User: A tryptophan on one helix of the target, nitroreductase, lies against several aliphatic side chains of this minibinder.

Target: MDFQKLVSQRHSTRSFSNKTVDLSLIKTIIEEAQTTASWVNSQPWKVYVATGQALEKIKEDHLNLIEAGKKSAPIFPVLSRVDWQADQQKNMANWSEALEHSQLDQVEFWQLNRQLFKAPAILYFSLPKDSPDWSILDMGAFVQTATLSANNQGLGTMVAYEFVKFPVELASALEVDSNYDIVIGMAIGYEDDNPINAFRAKRRILDEVLVVKE

Starting binder: GDLIELLKKYPNIFLLDPAEKKEDGNQYIVMRVRYKGEVYIAEYNLNTDELKVFLDDNLDKEIEVEEELQEFLEELVDVLEEDPDLLYPSQYA

Expert: That is target W110. All structures and binding outcomes here are computed, not measured. Each mutant is compared with the parent sequence, the best so far, and replaces it only by improving on it.

User: Binder I13's backbone hydrogen-bonds to target Q106, while D85 bonds to target S72 and touches K165. Is binding worse or better with I13L/D85P?

Expert: Predicted worse. L13 keeps its bond, but P85 rests on target V78 and Y161 instead. Losing the S72 hydrogen bonds may be the cost.

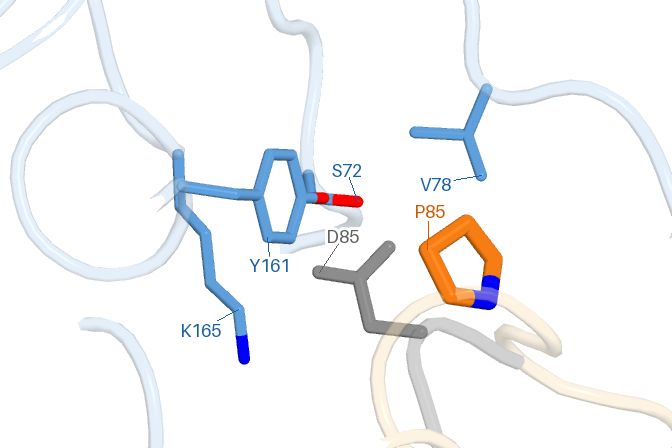
D85P near target S72 and Y161, with the old side chain gray, the new orange and target residues blue. These views use one predicted model apiece and draw its polar contacts as dashes; a bond that most other predictions lack is treated as absent in the text.

User: Binder F14 touches target E100 and Q106, E20's backbone bonds to S80, and Q91 bonds to target R14 and N113. Does F14Y/E20L/Q91E help, hurt or neither?

Expert: It is modelled as neutral. Y14 and L20 preserve those contacts, and E91's salt bridge to R14 may offset losing N113.

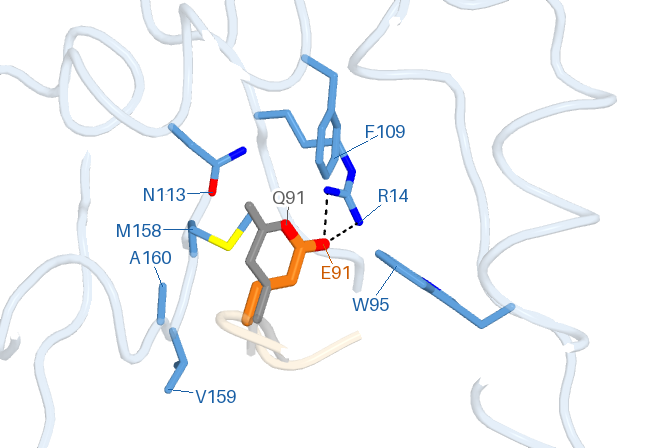
Q91E near target R14, W95 and N113.

User: Binder R32 salt-bridges target E97, and Y92's backbone bonds to target S12 and V159. What is the net effect of R32Y/Y92Q?

Expert: A predicted loss. Q92 retains those bonds, but Y32 has no lasting partner, suggesting the charge pair matters.

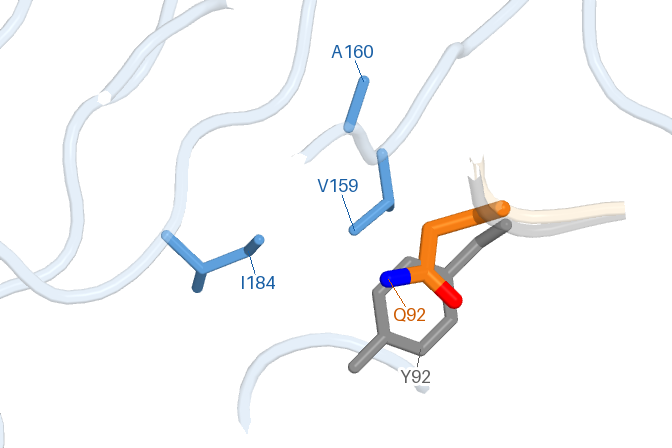
Y92Q near target V159 and A160.

User: Binder D2 and R34 salt-bridge target R114 and E100 respectively, and L15's backbone bonds to Q106. Is D2N/L15K/R34K worse or better?

Expert: Worse, by prediction. Both lysines preserve the old contacts, but N2 loses its bridge and bonds elsewhere shift, leaving the cause uncertain.

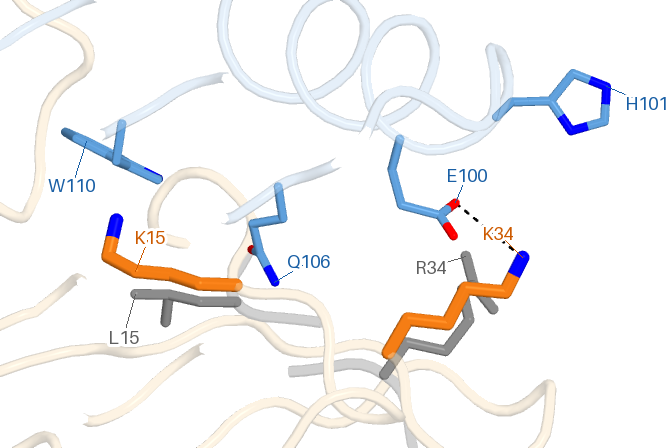
R34K and L15K near target E100 and Q106.

User: Binder L16 leans on target E100, and Y92 on V159. How does L16D/Y92H rate?

Expert: It is expected to hurt. H92 keeps its contacts and D16 bonds to target S96, but binder R32 loses its bridge. Another carboxylate may suit this acidic helix poorly.

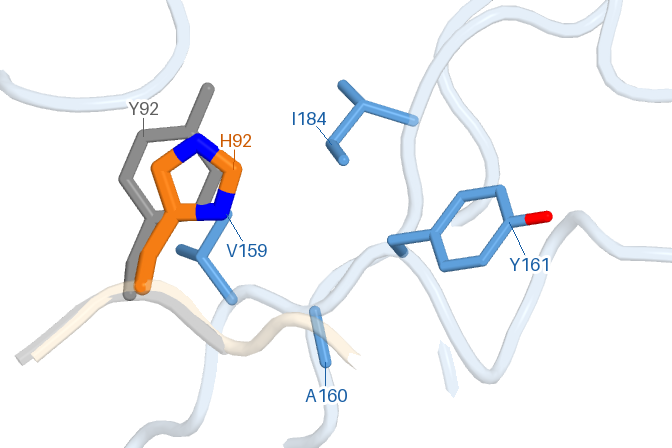
Y92H near target V159 and Y161.

User: Binder Y88 lies along target V78, L79 and S80, with L16 on E100 and E20 at S80. What does L16M/E20Y/Y88W do overall?

Expert: Computed binding falls. Y20 keeps the backbone bond, M16 hardly reaches the target, and W88 moves to target R81, F109 and W110. The original packing may fit better.

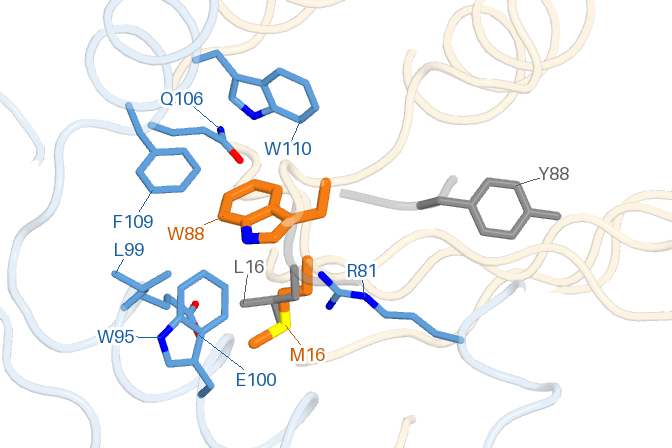
Y88W and L16M near target R81, E100 and W110, with the old binder overlaid on the new pose.

User: Binder D17 salt-bridges target R81, R34 pairs with E100, and S90 touches Y161. Is binding worse or better with D17Q/R34Y/S90Y?

Expert: Predicted worse. Y90 adds target V78, but both salt bridges vanish, along with binder R32's, probably outweighing that packing.

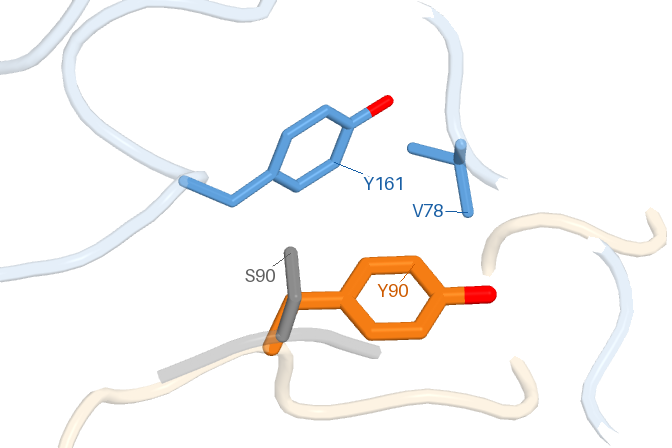
S90Y near target V78 and Y161.

User: Binder K8 touches target V107, A19 grazes S80 through V82, and the terminal A93 meets target W95 and R203. How does K8V/A19L/A93R rate?

Expert: It hurts in the model. V8 keeps V107 and L19 stays peripheral, while R93 trades both partners for target V159. Arginine may be too large here.

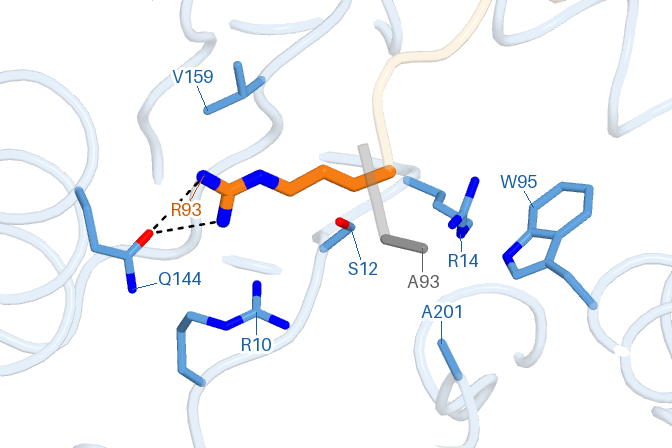
A93R near target R14, W95 and V159.

User: Binder Q91 bonds to target R14 and N113, and binder A93 rests on W95. What is the net effect of Q91F/A93S?

Expert: A predicted gain, making this the parent sequence. F91 nestles against target W95, F109, W110 and N113, while S93 bonds to R14 and W95 and, through its backbone, R10 and R203. Aromatic packing, added hydrogen bonds or both could be responsible.

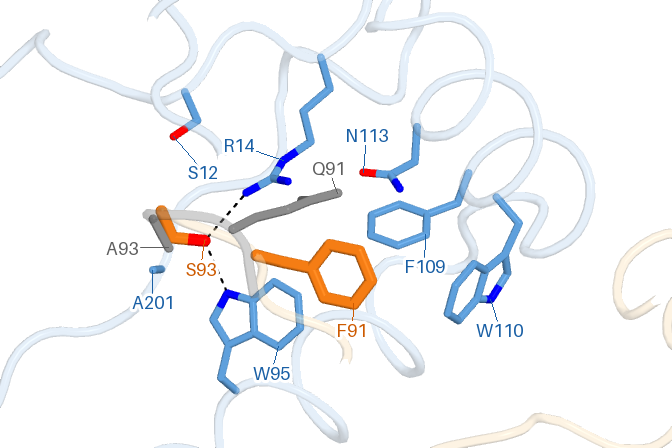
A93S and Q91F near target R14, W95, F109 and W110.

User: Binder I4 touches target W110, Q111 and R114, K21 touches V82, and F91 occupies that aromatic cluster. Is I4W/K21L/F91I worse or better?

Expert: Far worse, as computed. W4 adds target V107, but L21 slips from V82 and I91 loses F109 and W110. The cluster may prefer a ring.

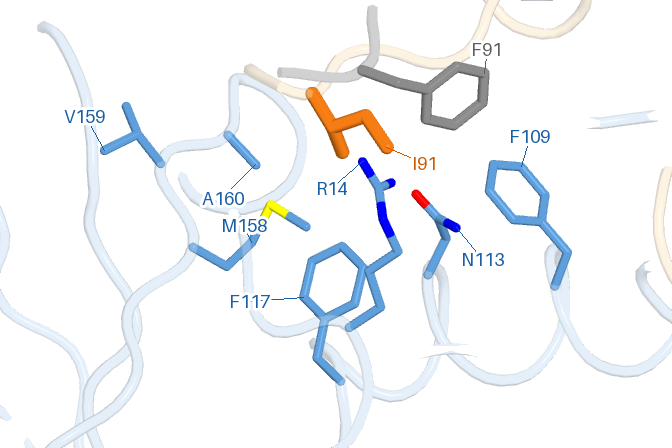
F91I near target F109, F117 and M158.

User: Binder L3 touches target W110, K8 touches V107, and S93 bonds to R14 and W95. Does L3W/K8F/S93Q help, hurt or neither?

Expert: It hurts predicted binding badly. W3 and F8 keep the same partners, while Q93 loses the W95 bond. Extra bulk at any of these positions could contribute.

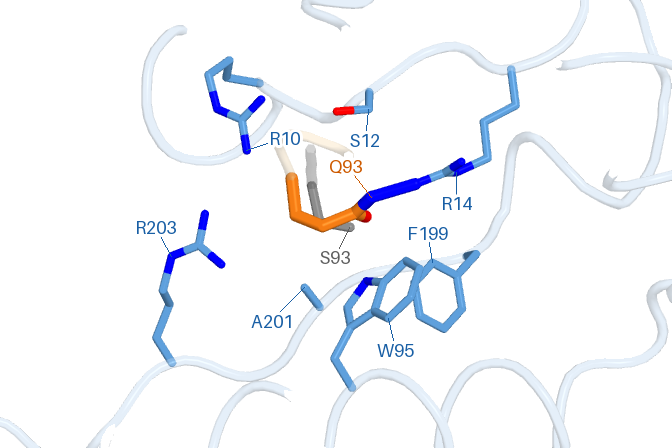
S93Q near target R14, W95 and A201.

User: Binder I4 sits against target W110, L15 bonds to Q106, and R34 pairs with E100. What does I4L/L15Q/R34Y do overall?

Expert: A large loss is expected. L4 and Q15 keep their contacts. Y34 lies along target S96, E97 and E100 without a salt bridge, and binder L16 loses its packing there, both plausible costs.

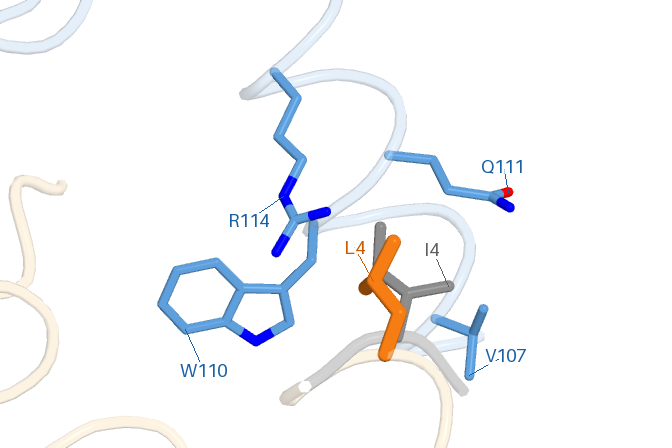
I4L near target W110, Q111 and R114.

User: Binder D2 pairs with target R114, F14 touches E100 and Q106, and P89 only brushes R81. Is D2Y/F14Y/P89W worse or better?

Expert: Predicted better, so all three replacements enter the parent sequence. Y2 has no stable partner, Y14 keeps its contacts, and W89 lies against target W95 and W110. That aromatic packing is the likeliest reason, though it is not isolated here.

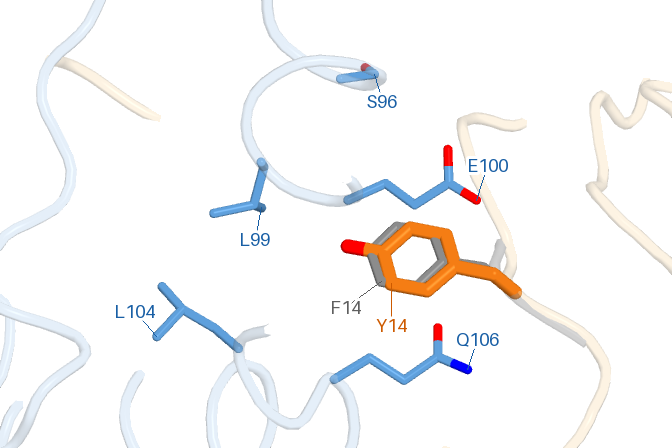
F14Y near target E100 and Q106.

User: With binder L15 bonded to target Q106 and W89 against those tryptophans, how does L15F/W89P rate?

Expert: It is modelled to hurt. F15 adds contact with W110, but P89 disengages, suggesting the indole ring matters.

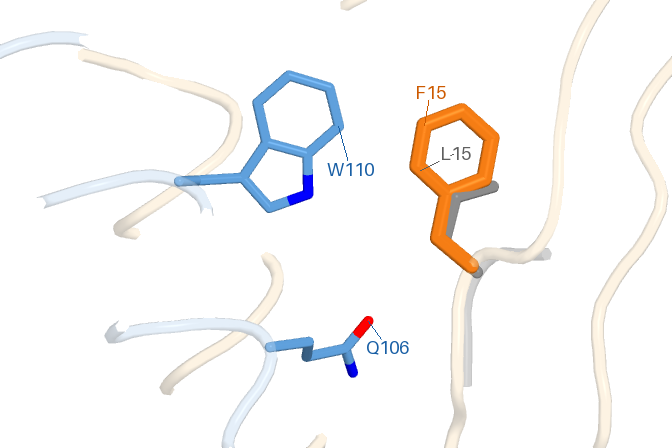
L15F near target Q106 and W110.

User: Binder L15 bonds to target Q106, and R32 to target E97 and the target's A93 backbone. What is the net effect of L15T/R32Q?

Expert: A large predicted loss. T15 gives up the backbone bond and Q32 holds neither partner. Either missing anchor could explain it.

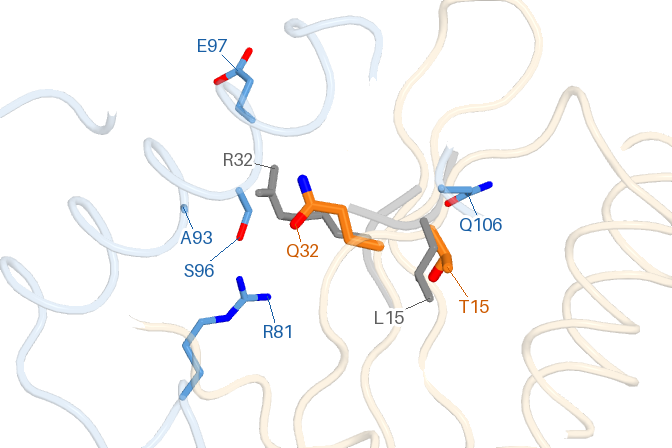
R32Q and L15T near target A93, E97 and Q106.

User: Binder P18 skims target R81, and S90 rests on Y161. Is P18G/S90Q worse or better?

Expert: Worse in the model. G18 still skims R81, Q90 leaves Y161, and binder F91 loses target W110. A longer side chain may unsettle the tail, or glycine may loosen the strand.

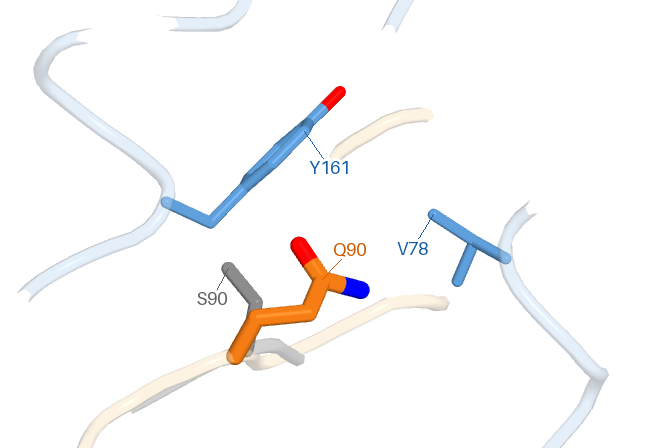
S90Q near target V78 and Y161.

User: Binder L15 and E20 make backbone bonds to target Q106 and S80. Does L15F/E20L help, hurt or neither?

Expert: It is predicted to be neutral. Both bonds persist, presumably because these side chains leave the backbone in place.

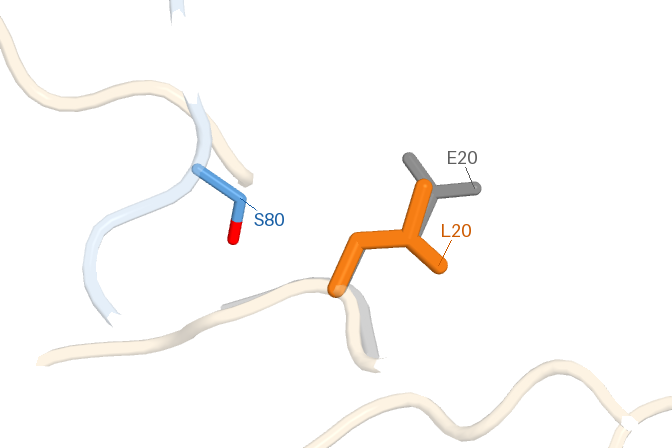
E20L near target S80.

User: Binder E20 bonds to target S80, and W89 touches W95 and W110. What does E20L/W89P do overall?

Expert: Computed binding drops. L20 keeps its bond, while P89 loses both tryptophans. Since L15F/E20L is neutral, yet either replacement loses alongside W89P, removing W89 is probably responsible.

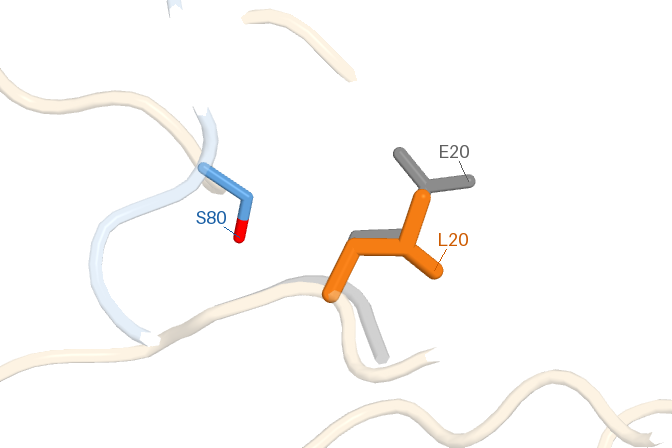
E20L beside target S80.

User: Which design comes out best?

Expert: The predictions favor the one carrying D2Y/F14Y/P89W/Q91F/A93S, whose interface is confidently modelled.

Final binder: GYLIELLKKYPNIYLLDPAEKKEDGNQYIVMRVRYKGEVYIAEYNLNTDELKVFLDDNLDKEIEVEEELQEFLEELVDVLEEDPDLLYWSFYS

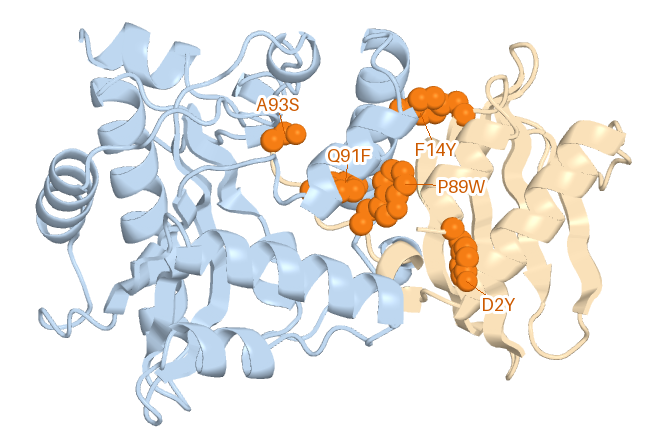
The final complex, with the target pale blue, the binder pale orange and side chains changed from the start as orange spheres.

User: What does this target want from a binder?

Expert: The predictions favor aromatic rings at binder positions 89 and 91 against target W95 and W110, with the clearest evidence for W89. They also favor small residues at 90 and 93, where serine can hydrogen-bond to target R14 and W95. Aliphatic binder L3, I4, L7 and L86 cover W110, and Y88 lines the target loop from V78 to S80.

Along the acidic helix, the preferred design pairs binder R32 and R34 with target E97 and E100, with L16 packed alongside. Binder positions 15 and 20 contribute backbone bonds and tolerate some substitution.

Mutants that remove those arginines, put an acid at 16 or enlarge 90 or 93 all have weaker predicted binding, although each carries other replacements that may share the blame.